How do you get a grip on a patch of exposed strands, where oily side chains lie beside charged ones and the backbone still has hydrogen bonds to offer? A binder has to cover the oily part without leaving polar groups cut off from both water and a partner. That is the problem at this site on a LexA family protein, and our candidate is a minibinder of 79 residues. Every structure and outcome here is a prediction, with no measured affinity behind it.

Here is the target: MGYEIVGPETVSGREVFGLLVKEDSMVGDGIYNGDTVIVVKQREISSSDIAVVAINEDEATLKRVKCEGEICMLMPSNPSLQPSLVPIKDVFIIGKVIQSRRYFE

And here is the starting binder: MVRELVRAAARLIRRLKKLEKAFDLPIALEPRLERDPDGRYVVTVYVIGENFAHVLSVYPDDGDDGKARLEFSNAPPPQ

In silico complex, binder last:
């Protein structure tokens, strides 16, 4: 039994997974194409969280998200990108980003 | 009915203001009462930010219990 380091259950007691980033939507938060983000699988998200979200069955993307009634606002962190308004029925929250990792191999 | 359309537009505006506050994102909301080509009333809400704009349209719903239909568009505001 060696020294214990934080594992998936000790991070939040929730499922976590890695996701390879293939986009630039959160470069303002230092998350770049080619980084790996560590994601807690959960549906609850606050407007300050970076969410992994799928819109209209498209591939997942990283955005901050807030919904009010039938409307969700999706906020990128990239000066070249703009906020989106989308119907809540088209938004599927997969989880929240808790860490990003960059490898210089 | 116009009354239900106005109520739906008011709900939309309140929700947009809550989203503005959640992100501390300055936006202007410009509701306009317009008529579509069929002569029906539509409330068009222009959501205008520093470097973006969205258009949300509230339509009367002919086949529902009087609830208005909300439609999303990425077109810039007129003018």
């Amino acid at each position: 039994m060696g020294y214990e380091i934080v594992g998936p259950e000790t991070v939040s007691g929730r499922e976590v997974f890695g996701l390879l980033v293939k986009e630039d939507s959160m470069v303002g938060d230092g998350i770049y194409n080619g980084d790996t983000v560590i994601v807690v699988k959960q549906r609850e998200i606050s407007s300050s969280d970076i969410a992994v979200v799928a819109i209209n069955e498209d591939e997942a993307t990283l955005k901050r998200v807030k919904c009010e009634g039938e409307i969700c606002m999706l906020m990128p962190s990239n000066p070249s990108l703009q906020p989106s308004l989308v119907p809540i029925k088209d938004v599927f929250i997969i989880g929240k980003v808790i860490q990003s990792r960059r490898y210089f191999e | 009915m116009v009354r239900e359309l106005v109520r739906a537009a008011a709900r939309l505006i309140r929700r947009l203001k809550k989203l503005e506050k959640a992100f501390d994102l300055p936006i202007a909301l410009e509701p306009r009462l317009e008529r579509d080509p069929d002569g029906r009333y539509v409330v068009t809400v222009y959501v205008i930010g520093e470097n973006f704009a969205h258009v949300l349209s509230v339509y009367p719903d002919d086949g529902d219990d009087g609830k208005a239909r909300l439609e999303f568009s990425n077109a810039p505001p007129p003018q």

The binder's first helix lays Leu19 and Phe23 across the region around the target's Lys66 and Met73. Its strands bring Val47, Phe52, His54 and Phe72 against the target's stretch from Gln82 to Pro87. A script picks the edits, and each round is built on and compared with the current lead, initially this design.

Round one changes Lys18 to Arg, Asn51 to Gly and His54 to Gln, and predicted affinity is about the same. Arg18 adds a salt bridge to the target's Glu68, while Gly51 gives up a backbone hydrogen bond to its Gln82. At binder position 54, the hydrogen bond moves from the backbone of target Pro83 to that of Leu85. Gains and losses may cancel, and we keep the starting design.

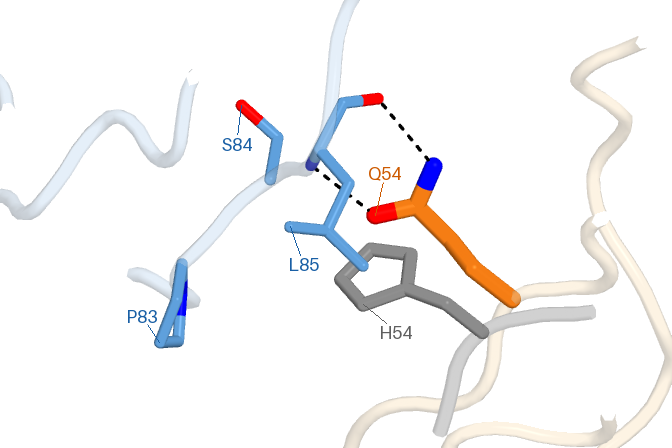
His54 to Gln, with the old side chain gray, the new one orange, and target residues Pro83, Ser84 and Leu85 blue. Here and below, any dashes link polar atoms that lie close in one sampled model; only those that persist from model to model count as bonds in the text.

Round two tries Ala22 to Glu and Leu56 to Ile, and the variant ranks about level. Glu22 still touches the target's Lys66 and adds a hydrogen bond to its Ser47. Binder residue 56 only grazes target Leu85 in either form, and binder Leu70 loses contact with target Ile71. An exposed hydrogen bond competes with water, so it may be worth little. Neither edit is kept.

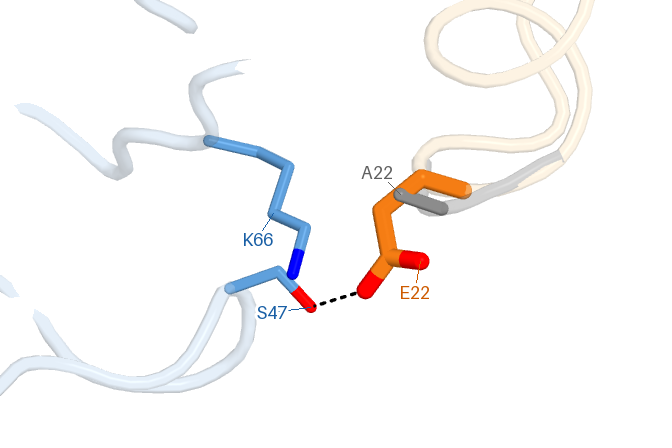
Ala22 to Glu, beside the target's Ser47 and Lys66.

In round three, we take Val2 to Leu and Leu12 to Ala, and the design is predicted to bind more tightly. Binder position 2 has no lasting contact either way. Leu12 rested against the target's Ile71, which alanine hardly reaches. Elsewhere, binder Ala22 and His54 each shed a contact, but binder Asn74 now meets the target's Ser84 and Leu85 and hydrogen bonds to the Leu85 backbone. Perhaps the smaller side chain lets the binder settle differently, though we cannot separate the edits. Both go into the current lead.

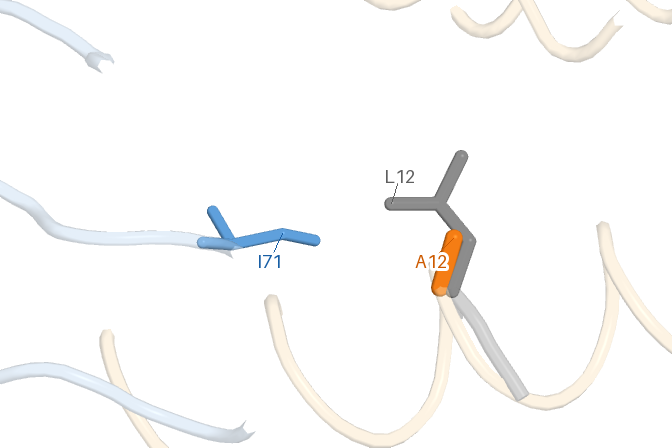
Leu12 to Ala, with the target's Ile71.

Round four brings Ala8 to Lys and Asn51 to Gly, leaving predicted affinity essentially unchanged. Lys8 forms a salt bridge with the target's Glu70, where alanine had no stable contact. Asn51 only skims the target loop around Gln82 in this lead, and glycine skims less of it. Both positions appear peripheral, and the lead stays.

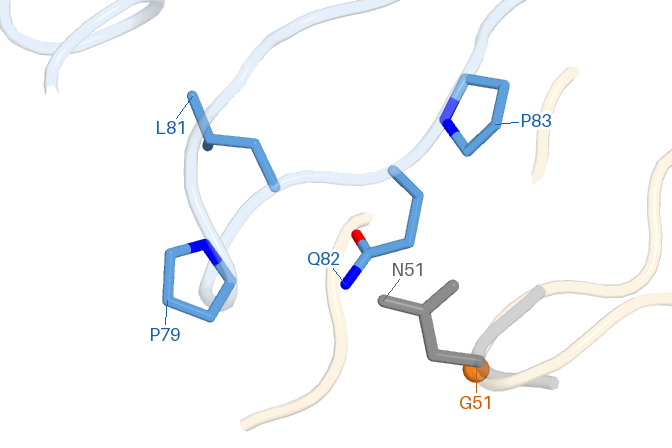
Asn51 to Gly, near the target's Pro79, Leu81, Gln82 and Pro83.

Round five pairs Ala12 to Leu with Phe52 to Tyr, and it ranks worse. Tyrosine covers the target's Gln82 and Pro83 as phenylalanine did. Leu12 regains target Ile71, but the binder's Leu16, Leu70 and Asn74 lose the target's Leu85, Glu70 and Ser84, respectively. This partly reverses round three, suggesting that bulk at position 12 costs contacts elsewhere, although the new hydroxyl could also matter.

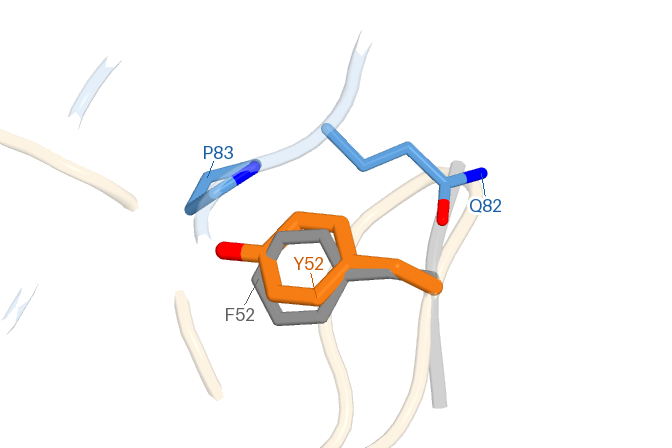
Phe52 to Tyr, with the target's Gln82 and Pro83.

Round six changes Phe23 to Trp, Leu56 to Phe and Leu70 to Ile. Predicted affinity is far lower. Trp23 keeps the old ring's neighbours and adds a hydrogen bond to the backbone of target Ser47. However, both leucines lay against the target's Ile71, and their replacements scarcely touch the target. Binder Asn74 also lets go. All three new residues are hydrophobic, so the likely trouble is shape.

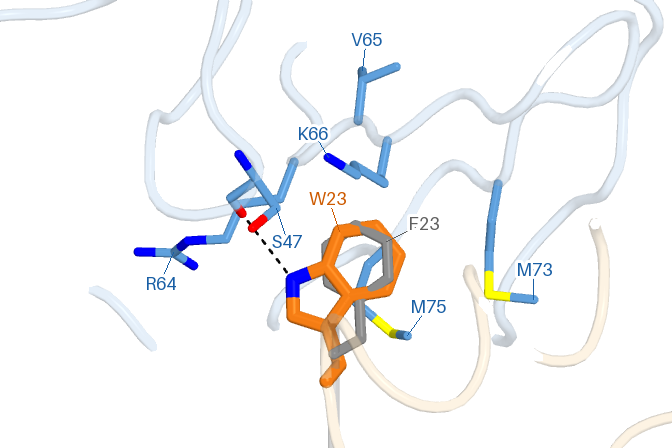
Phe23 to Trp, among the target's Ser47, Arg64, Val65, Lys66, Met73 and Met75.

With Ala12 to Trp, Arg15 to His and Phe72 to Met, round seven is far inferior by the score. His15 and Met72 retain their predecessors' partners. Trp12 reaches the target's Ile71 and hydrogen bonds to its Glu70, yet binder Leu70 loses that glutamate and binder Asn74 loses its hydrogen bond. Crowding at position 12 would fit, but so would the cost of trading a flat ring for a flexible methionine.

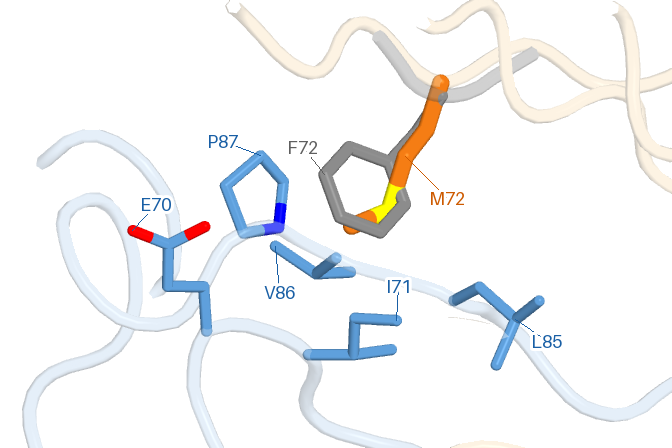
Phe72 to Met, with the target's Glu70, Ile71, Leu85, Val86 and Pro87.

Round eight makes Ala12 to Glu and Phe52 to Ser, and the result is predicted to bind much more weakly. Glu12, like alanine, only brushes the target's Ile71, and it brings negative charge near an acidic loop. Ser52 keeps target Gln82 but loses Pro83, while binder Leu70 comes away from target Glu70 and Ile71. Aromatic rings stack well on proline, so losing the ring plausibly shares the blame.

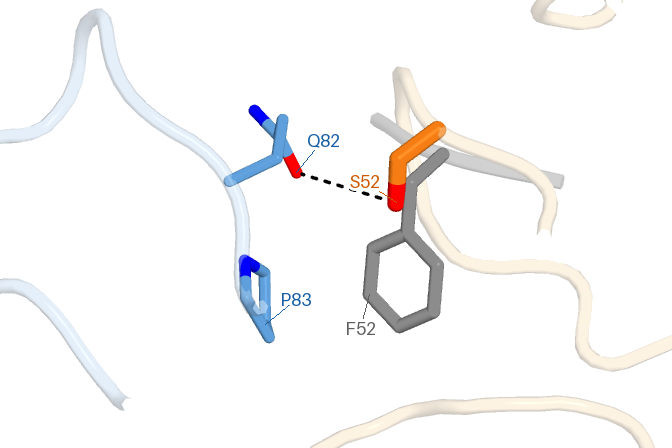
Phe52 to Ser, beside the target's Gln82 and Pro83.

Round nine combines Leu19 to Phe, Val47 to Tyr and Phe52 to Ile, and ranks far worse. The binder cannot be placed reliably, so we have no new contacts to read. In the lead, Leu19 nestles among target residues including Ile71 and Met73, Val47 meets target Leu85, and Phe52 covers target Pro83. Larger rings may overfill the first two places, but that is conjecture.

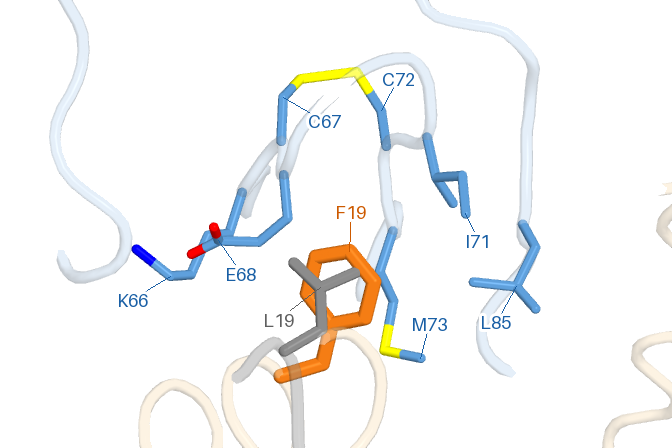
Leu19 to Phe, with the target's Lys66, Cys67, Glu68, Ile71, Cys72, Met73 and Leu85.

For round ten, the edits are Phe23 to Leu and His54 to Tyr, and predicted affinity is lower. Leu23 holds the target's Lys66, Met73 and Met75 but no longer reaches its Ser47, Arg64 or Val65. Tyr54 preserves the hydrogen bond to target Pro83, while binder Leu16 and Val47 slip off target Leu85. The leucine may underfill its space, or the tyrosine may displace its neighbours.

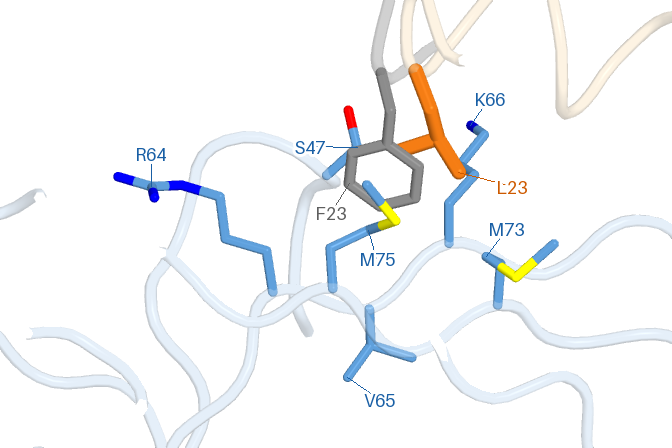
Phe23 to Leu, among the target's Ser47, Arg64, Val65, Lys66, Met73 and Met75.

Round eleven, His54 to Asn with Pro77 to Val, is inferior by the score. Asn54 still touches the target's Leu85 but lacks histidine's hydrogen bond to the Pro83 backbone, possibly because its reach is shorter. Binder Asn74 loses its contacts too. Pro77 only grazed target Gln82 and valine makes no steady contact, so position 54 seems the likelier cause.

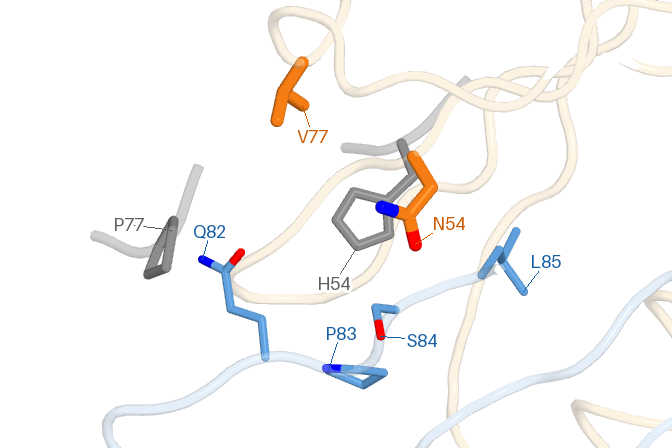
His54 to Asn and Pro77 to Val, with the target's Gln82 through Leu85.

Round twelve takes Lys18 to Arg and Leu70 to Lys, and the variant is predicted to bind more weakly. Each gains a salt bridge, Arg18 with the target's Glu68 and Lys70 with its Glu70. But leucine's contact with target Ile71 disappears, and binder Asn74 disengages. Exposed ion pairs may not repay that lost packing.

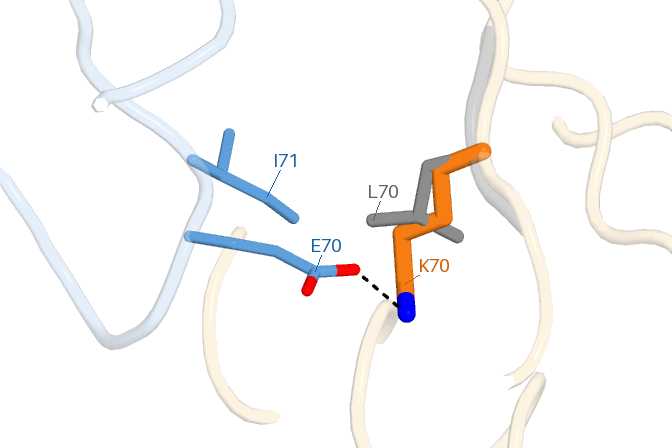
Leu70 to Lys, beside the target's Glu70 and Ile71.

In round thirteen, Val47 to Met and His54 to Tyr give a far lower predicted affinity. No trustworthy pose emerges, so contacts cannot explain it. Both original residues touch the target's Leu85, and enlarging them together might crowd it.

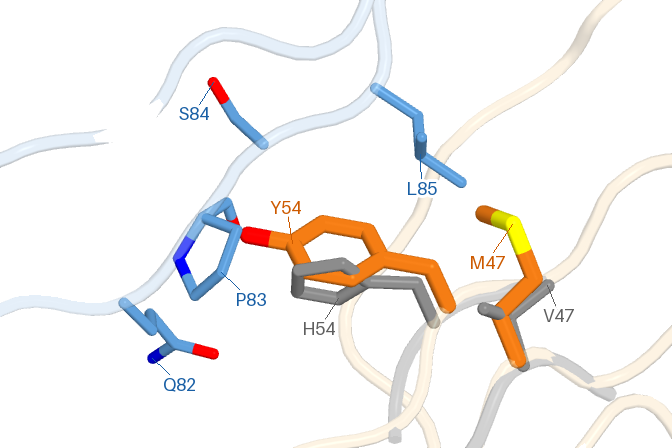
His54 to Tyr and Val47 to Met, overlaid on the earlier design's pose, with the target's Gln82 through Leu85.

Round fourteen changes Lys21 to Ala, Leu56 to Ile and Tyr59 to Glu, and it is superior by the score. Leu56 lay against the target's Ile71; isoleucine, branching closer to the backbone, touches both Ile71 and Leu85. That bridge is a tempting explanation, but the same edit brought no gain in round two, on a different lead and with a different companion. Binder positions 21 and 59 have no steady target contact before or after, though they could act through charge or the fold. All three edits enter the current lead.

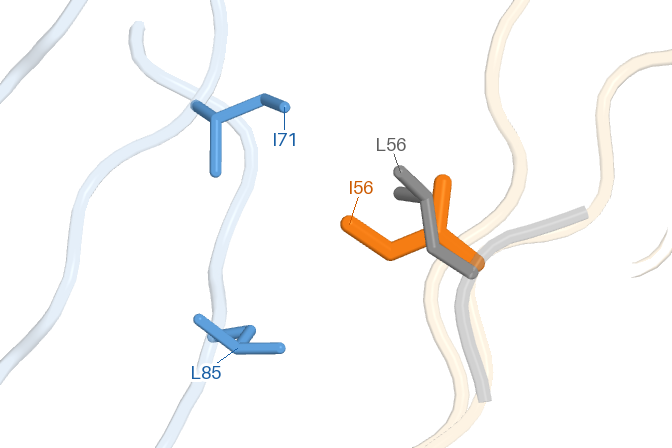
Leu56 to Ile, with the target's Ile71 and Leu85.

Round fifteen tries Leu19 to Thr and Leu25 to Ile, and ranks much worse. The shorter, more polar Thr19 loses the target's Ile71. Ile25 keeps target Met75 but gives up Met73 and Pro83, and binder Asn74 detaches. Together, the edits appear to thin the hydrophobic centre of the interface.

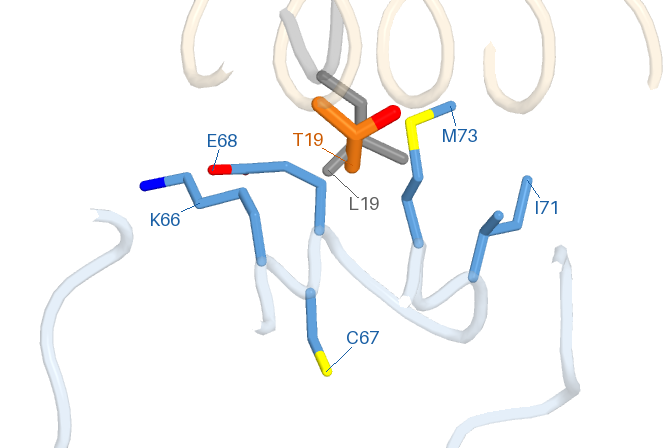
Leu19 to Thr, among the target's Lys66, Cys67, Glu68, Ile71 and Met73.

Round sixteen pairs Ala12 to Arg with Asn51 to Gly, and is predicted to bind far more weakly. In the lead, Ala12 brushes target Ile71 and Asn51 makes a backbone hydrogen bond to target Gln82; the variant has no dependable pose to compare. Since Gly51 appeared in two neutral rounds, suspicion falls on the long, charged arginine.

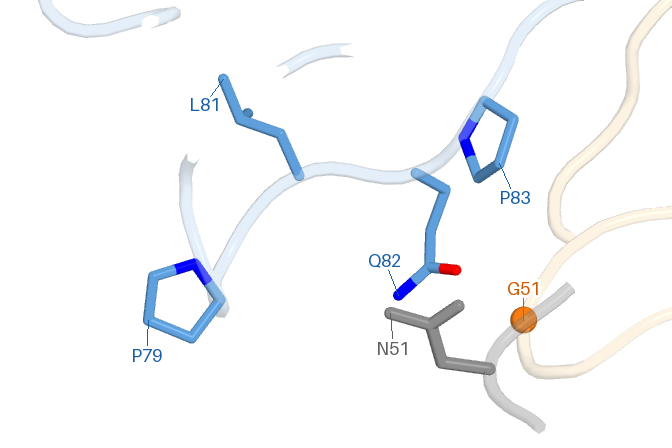
Asn51 to Gly, with the target's Pro79, Leu81, Gln82 and Pro83.

The best design overall is therefore the one from round fourteen, which ranks far better than the start and has a confidently predicted interface. It carries Val2 to Leu, Leu12 to Ala, Lys21 to Ala, Leu56 to Ile and Tyr59 to Glu.

Here is its sequence: MLRELVRAAARAIRRLKKLEAAFDLPIALEPRLERDPDGRYVVTVYVIGENFAHVISVEPDDGDDGKARLEFSNAPPPQ

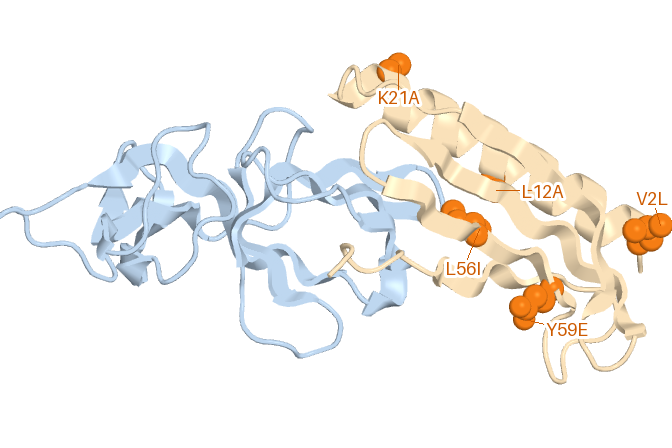
The whole final complex, with the target pale blue, the binder pale orange, and side chains that differ from the start as orange spheres.

So what does this target want? Edits always came in groups, so each preference is an inference. The predictions favor closely fitted hydrophobic cover over the target's Ile71, Met73, Met75 and Leu85. On the binder, that means leucines at 16, 19, 25 and 70, phenylalanines at 23 and 72, a compact valine at 47 and isoleucine at 56. They also favor Phe52 against the target's Pro83, and His54 and Asn74 hydrogen bonding to the target backbone at Pro83 and Leu85.

Binder position 12 does best as a small alanine, and extra salt bridges at the rim bring no evident predicted gain. What the predictions advise against is bulk or charge at 12, enlarging or shrinking the central side chains, and trading a hydrophobic contact for an exposed ion pair.